# Side chains at the interface of a minibinder and an ArsR family regulator

The target is a bacterial ArsR family transcriptional regulator.

Target sequence: MEIDRVVHEPARLLIMAVLSKVKWADFNFLLAATGLSKGNLSKQTARLEEAGYIEIEKFFKGKVPATRYRITDQGKIALAAYWKRLTELQNSLNTEP

Starting minibinder: SEGMTPREKAFWGFLLLIDGLKFLYGFLDVLVAYADEGIPMDPEDVRIRNAFIKRYERLMDLLSKNELDKAAETLREMKRLYRELKARLKAKQ

Here is the predicted structure of the unmutated complex.
Amino acid sequence: MEIDRVVHEPARLLIMAVLSKVKWADFNFLLAATGLSKGNLSKQTARLEEAGYIEIEKFFKGKVPATRYRITDQGKIALAAYWKRLTELQNSLNTEP
Amino acid sequence: SEGMTPREKAFWGFLLLIDGLKFLYGFLDVLVAYADEGIPMDPEDVRIRNAFIKRYERLMDLLSKNELDKAAETLREMKRLYRELKARLKAKQ
């Protein structure tokens, strides 16, 4: 049984954990909460979007471009499964074969 | 960590990882509370947040290298930073 490597990457796990606690996050909130560089945040959110784990919406606040992020239902399921996998792996090491 | 079997090292590594993630989630709850309640983060709050995130990244790096003693030390630092920011939030509520 394998760990989801998309979720397991420390930066992506951090992003998903932040987004799991809010309905939507704008770019500045996510940048501050994760401490990632702008470039790294952009790269990692693209990878999460490709996997279907987050939604990225681009829009305008007046004349200023803005971006918001949310975790999808698929992302919530993947994050829960990731926690379950870690717990199962730890428990398997407690048990004599 | 001396004399540990590979299985024991794997168990300890997973224990540190799971515990680290529990504290990450707790720390993020504190950050969300600041935002939800409209409490501005002062420079010391920001310093603690940044320090915690650095320790999270370090913890993951150390675990990937099987540096379990250093990972445990880093996790203790994360716990202190979490408790400190949580106490600071309570004082501002």

Every structure here, and every rise, fall or lack of change in binding, is a computational estimate rather than a measurement.

## Along the binder's first helix

How does Phe14→Ile + Tyr25→Glu change affinity for the target? It probably raises it, so this variant becomes the template, the design that further substitutions are made on. The smaller Ile14 still meets target Leu89 and Gln90 but loses Leu86 and Leu93. Glu25 gives up tyrosine's contact with target Ala17 and hydrogen bond to Trp83, and forms a salt bridge with Lys21. The charge pair may outweigh the lost packing, but this step isolates neither substitution.

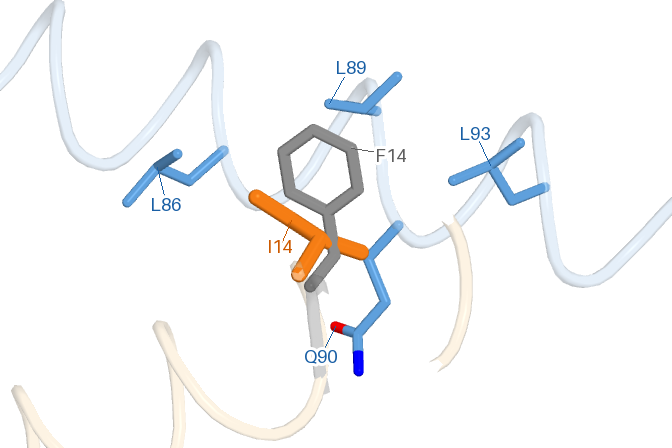
Phe14→Ile, with the old side chain in gray, the new one in orange, and target Leu86, Leu89, Gln90 and Leu93 in blue. Here and below, any dashes link polar atoms that lie close in one sampled model; the description keeps to bonds found in a majority of the models.

Ala10→Trp + Glu25→Tyr: keep or toss, binding-wise? Toss; predicted binding worsens. In the template, Ala10 rests against target Leu93 and Glu25 pairs with target Lys21. The variant cannot be placed reliably, so crowding by tryptophan and loss of the charge pair are only possible explanations.

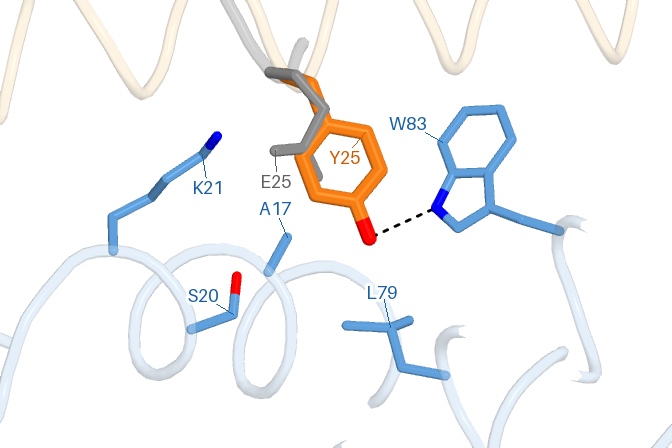
Glu25→Tyr, with target Ala17, Lys21 and Trp83.

After Leu15→Asp, how well does this binder bind? It is predicted to bind better than before, and Asp15 joins the template. Leucine only grazes target Gln90, whereas aspartate hydrogen-bonds to it, plausibly a better match for a polar amide. Binder Phe11 also gains contact with Gln90, and binder Arg7 a hydrogen bond to the backbone of target Leu93.

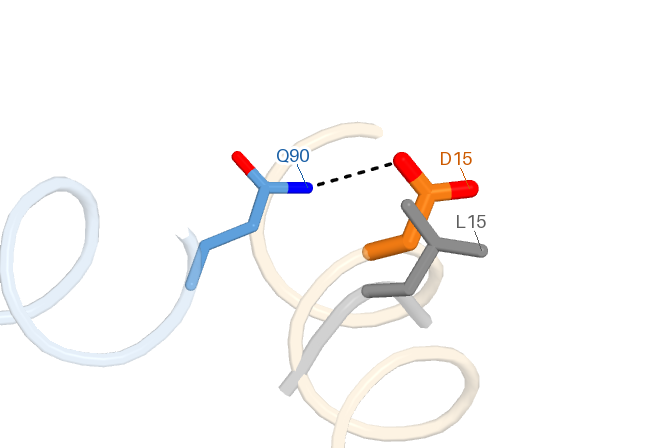
Leu15→Asp, with target Gln90.

Does Leu17→Phe impair binding to the target? Yes, predicted binding is severely impaired. Binder Leu17 lies against target Leu86, a pairing of two aliphatic side chains. Phenylalanine yields no dependable model of the complex, perhaps because its rigid ring does not fit there.

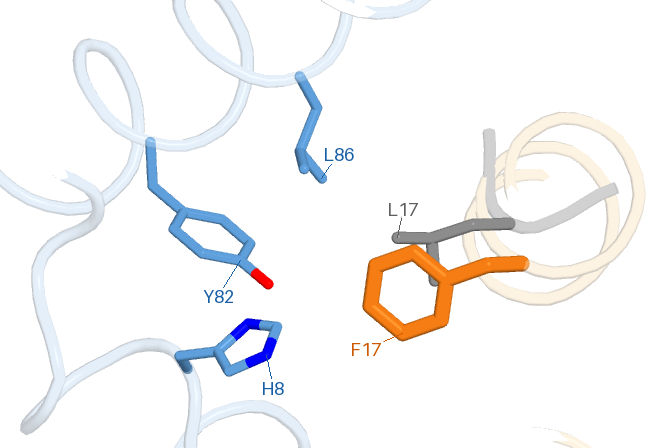
Leu17→Phe, with target His8, Tyr82 and Leu86.

Is Arg7→Gln a gain-of-affinity substitution? No, it sharply reduces computed affinity. Binder Arg7 hydrogen-bonds to the backbone of target Leu93 and lies along Leu93 and Glu96. Glutamine keeps the bond but loses the packing, suggesting that arginine's length, and possibly its charge near Glu96, matters.

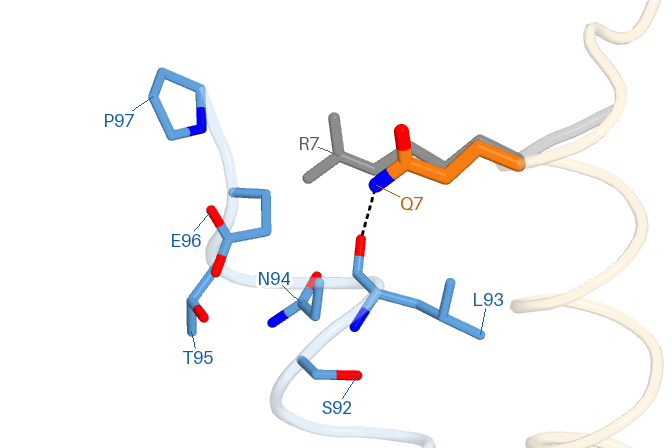
Arg7→Gln, with target Ser92 through Pro97.

What is the expected binding outcome of Leu21→Phe + Asp29→Leu? Probably greatly diminished binding. Phe21 keeps leucine's contacts with target Leu13 and Trp83 and adds Ala17, while Leu29 touches target Lys21 without aspartate's salt bridge. Binder Tyr56 also loses its hold on target Pro10. Added bulk, lost charge or both could be responsible.

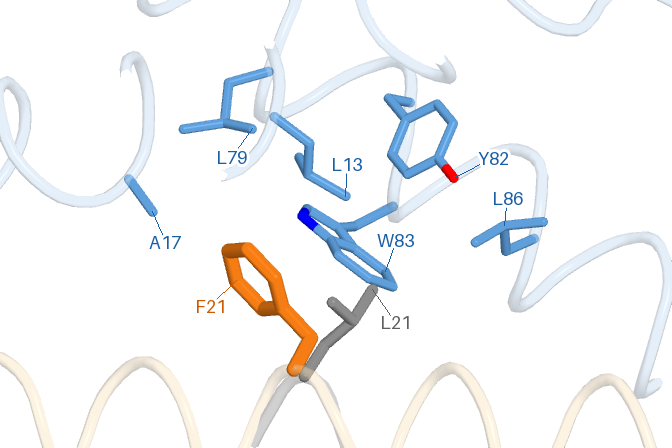
Leu21→Phe, with target Leu13, Ala17 and Trp83.

How does Arg7→Leu change affinity for the target? It is predicted to lower it. Leucine preserves contact with target Leu93, but its side chain cannot hydrogen-bond and no longer reaches Glu96. Together with the glutamine step, this suggests that the position benefits from both reach and a polar tip.

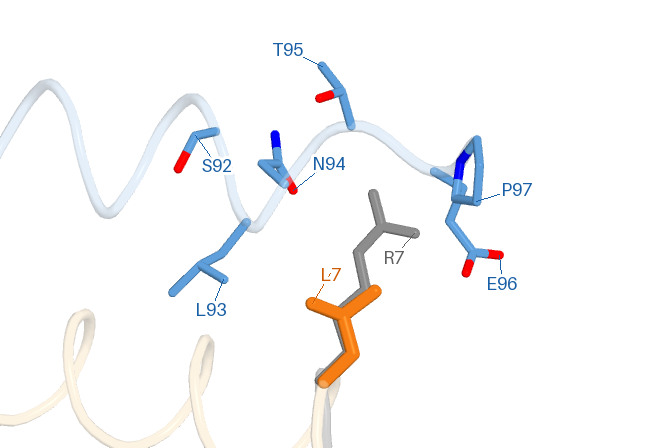
Arg7→Leu, with target Ser92 through Pro97.

## Across both binder helices

Tyr56→Val: keep or toss? Toss; modelled binding worsens greatly. Tyr56, on the binder's second helix, covers target Pro10 and Leu14 and hydrogen-bonds to the Pro10 backbone. The variant's position on the target is uncertain, but a short side chain without a hydroxyl is unlikely to do both jobs.

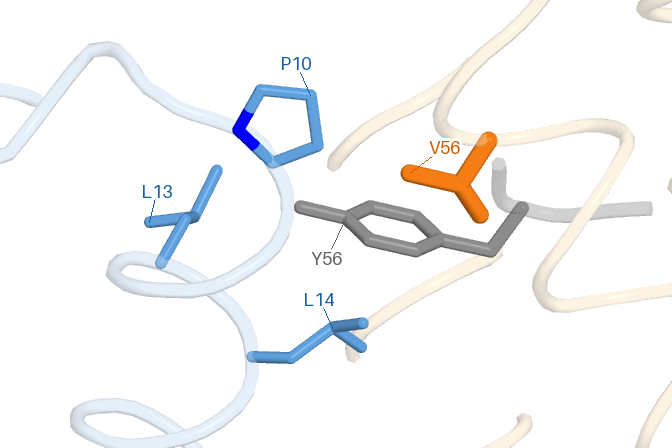
Tyr56→Val, with target Pro10, Leu13 and Leu14.

After Asp29→Trp, how well does this binder bind? Far less well than before, by prediction. Tryptophan still touches target Lys21 but cannot form aspartate's salt bridge. Both variants with a neutral residue here fare badly, which points to charge pairing as this position's contribution.

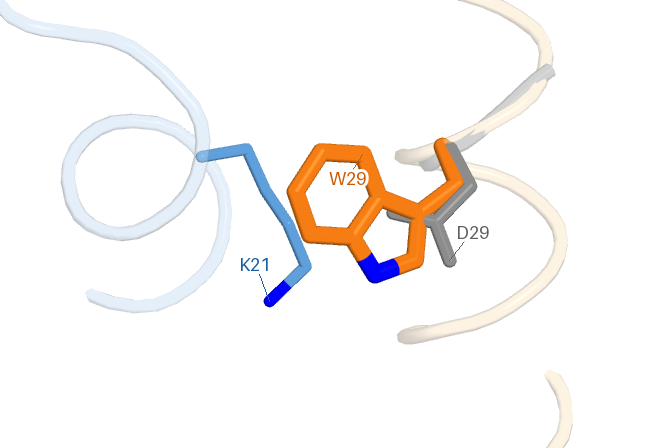
Asp29→Trp, with target Lys21.

Does Met60→Ile impair binding to the target? Yes, computed binding drops steeply. Either side chain at this second-helix position meets target Pro10, so the local contacts do not explain the result. Isoleucine, branched near the backbone, may adapt less readily than flexible methionine.

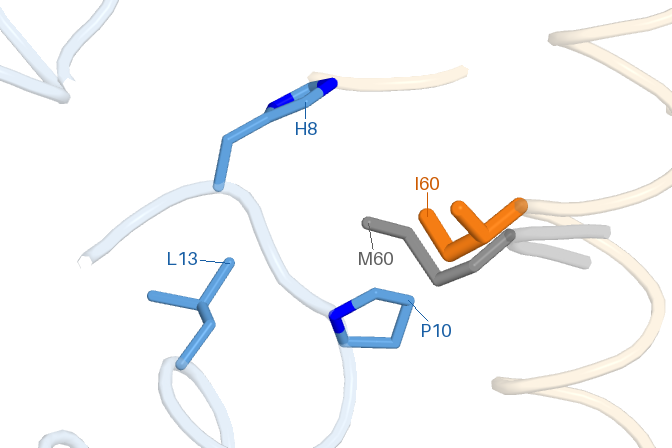
Met60→Ile, with target His8, Pro10 and Leu13.

Is Leu17→Val a gain-of-affinity substitution? No, predicted affinity is much lower, and no trustworthy bound arrangement emerges. Valine may be too short to reproduce leucine's contact with target Leu86. Since the larger phenylalanine also does poorly, hydrophobicity alone seems insufficient.

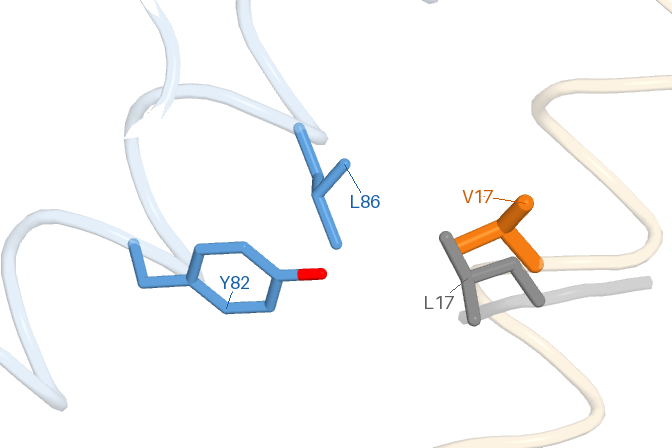
Leu17→Val, with target Tyr82 and Leu86.

What is the expected binding outcome of Phe11→Gln + Tyr56→Ile? Probably diminished binding. Gln11 stays against target Leu93 and hydrogen-bonds to its backbone, but loses the ring's contacts with Gln90 and Asn94. Ile56 retains target Leu14 while losing both the packing and the hydrogen bond at Pro10. Removing either aromatic ring could account for the decline.

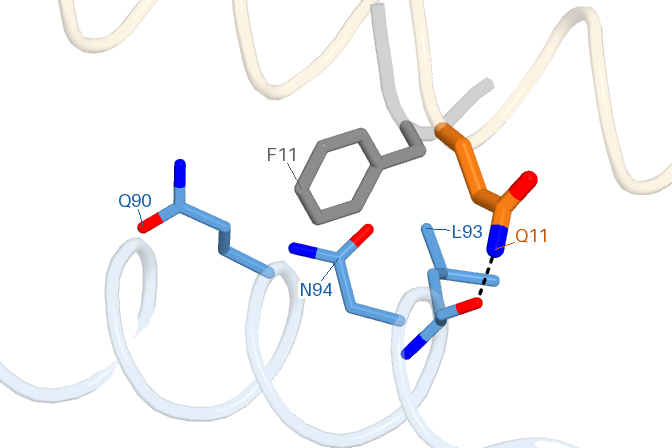
Phe11→Gln, with target Gln90, Leu93 and Asn94.

How does Leu21→Phe alone change affinity? It is expected to lower it. The ring again adds target Ala17 to Leu13 and Trp83, but binder Arg49 and Tyr56 lose their hydrogen bonds to the target backbone, so the extra bulk may shift the fit. The drop is smaller than when Asp29→Leu accompanies it, consistent with a separate cost for losing that salt bridge.

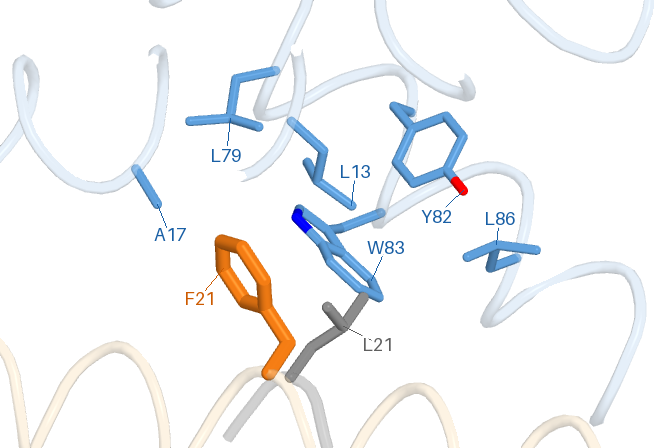
Leu21→Phe, with target Leu13, Ala17 and Trp83.

Leu17→Asp: keep or toss, binding-wise? Toss; predicted binding is far worse. The complex cannot be modelled with confidence, but a carboxylate would be a poor substitute for leucine beside target Leu86, since burying an unpaired charge is costly.

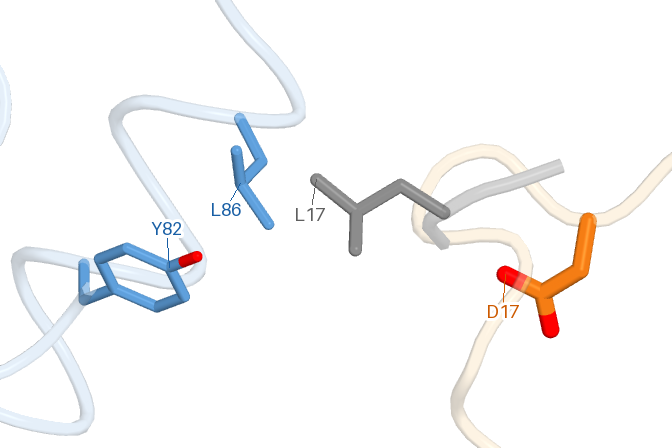
Leu17→Asp laid onto the template's pose, with target Tyr82 and Leu86.

After Leu21→Ser + Met60→Gln, how well does this binder bind? Much less well, according to the prediction, which leaves its placement unresolved. In the template, Leu21 meets target Leu13 and Trp83, and Met60 meets target Pro10. Polar replacements presumably weaken these hydrophobic contacts, though their effects cannot be separated.

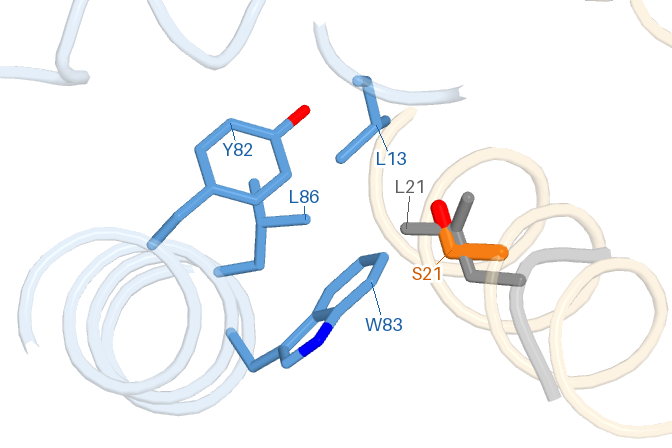
Leu21→Ser, with target Leu13, Tyr82, Trp83 and Leu86.

Does Glu57→Tyr impair binding to the target? No, it greatly improves predicted binding, and Tyr57 enters the template. On the second helix, glutamate only brushes target Thr34 and Leu36. Tyrosine settles against target Pro10, Ala11 and Leu14 and hydrogen-bonds to the Thr34 backbone. Covering this nonpolar patch while adding a polar anchor apparently outweighs the loss of binder Arg49's hydrogen bond to target Ala32.

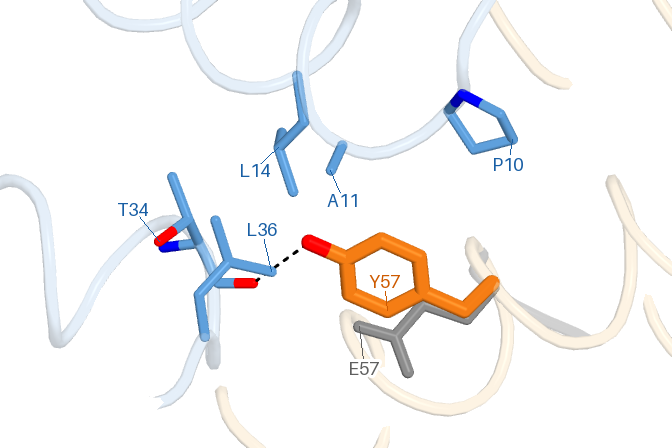
Glu57→Tyr, with target Pro10, Ala11, Leu14, Thr34 and Leu36.

Is Ala10→Tyr a gain-of-affinity substitution? No, computed affinity is about unchanged, and the template keeps alanine. Tyrosine loses alanine's contact with target Leu93 and only skims Leu89. Elsewhere, binder Arg7 gains a salt bridge with target Glu96 but loses a hydrogen bond to the Ser92 backbone. These and other small exchanges may cancel.

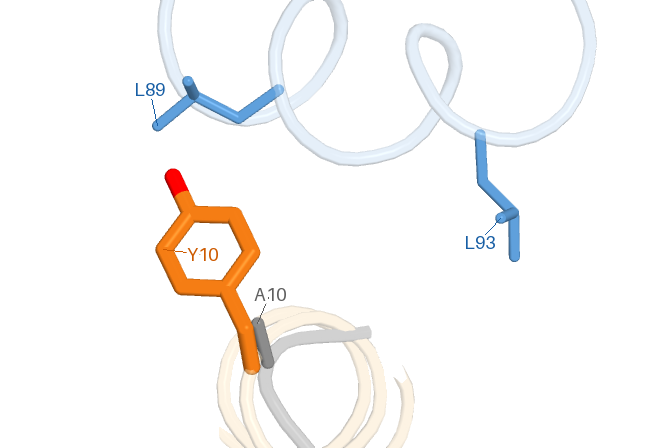
Ala10→Tyr, with target Leu89 and Leu93.

## The interface as a whole

The best design carries Phe14→Ile + Leu15→Asp + Tyr25→Glu + Glu57→Tyr. It is predicted to bind far better than the starting design, with a confidently modelled interface.

Final sequence: SEGMTPREKAFWGIDLLIDGLKFLEGFLDVLVAYADEGIPMDPEDVRIRNAFIKRYYRLMDLLSKNELDKAAETLREMKRLYRELKARLKAKQ

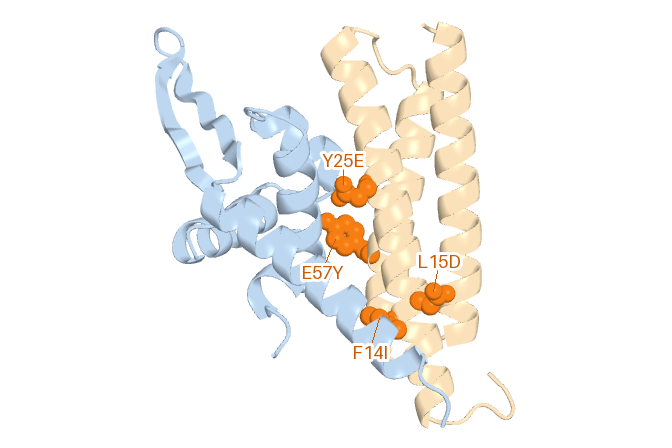
The final complex, with the target pale blue, the binder pale orange and the side chains that differ from the start as orange spheres.

The predictions favor a closely fitted hydrophobic face on the binder's first helix, with Leu17 against target Leu86 and Leu21 against target Leu13 and Trp83. Around it, they favor specific polar partners: acidic residues at binder positions 25 and 29 for target Lys21, Asp15 for target Gln90, and the long Arg7 for the target backbone around Ser92 and Leu93. Ile14 and Glu25 are supported as a pair, without separate proof for either.

On the second helix, they favor Tyr56 and Tyr57, which cover target Pro10 and Leu14 while hydrogen-bonding to the target backbone, with flexible Met60 alongside.

They disfavor larger, smaller or charged replacements for binder Leu17, an aromatic ring at 21, a neutral residue at 29, shorter side chains at 7 or 56, and isoleucine at 60. Extra bulk at binder position 10 brings no predicted benefit.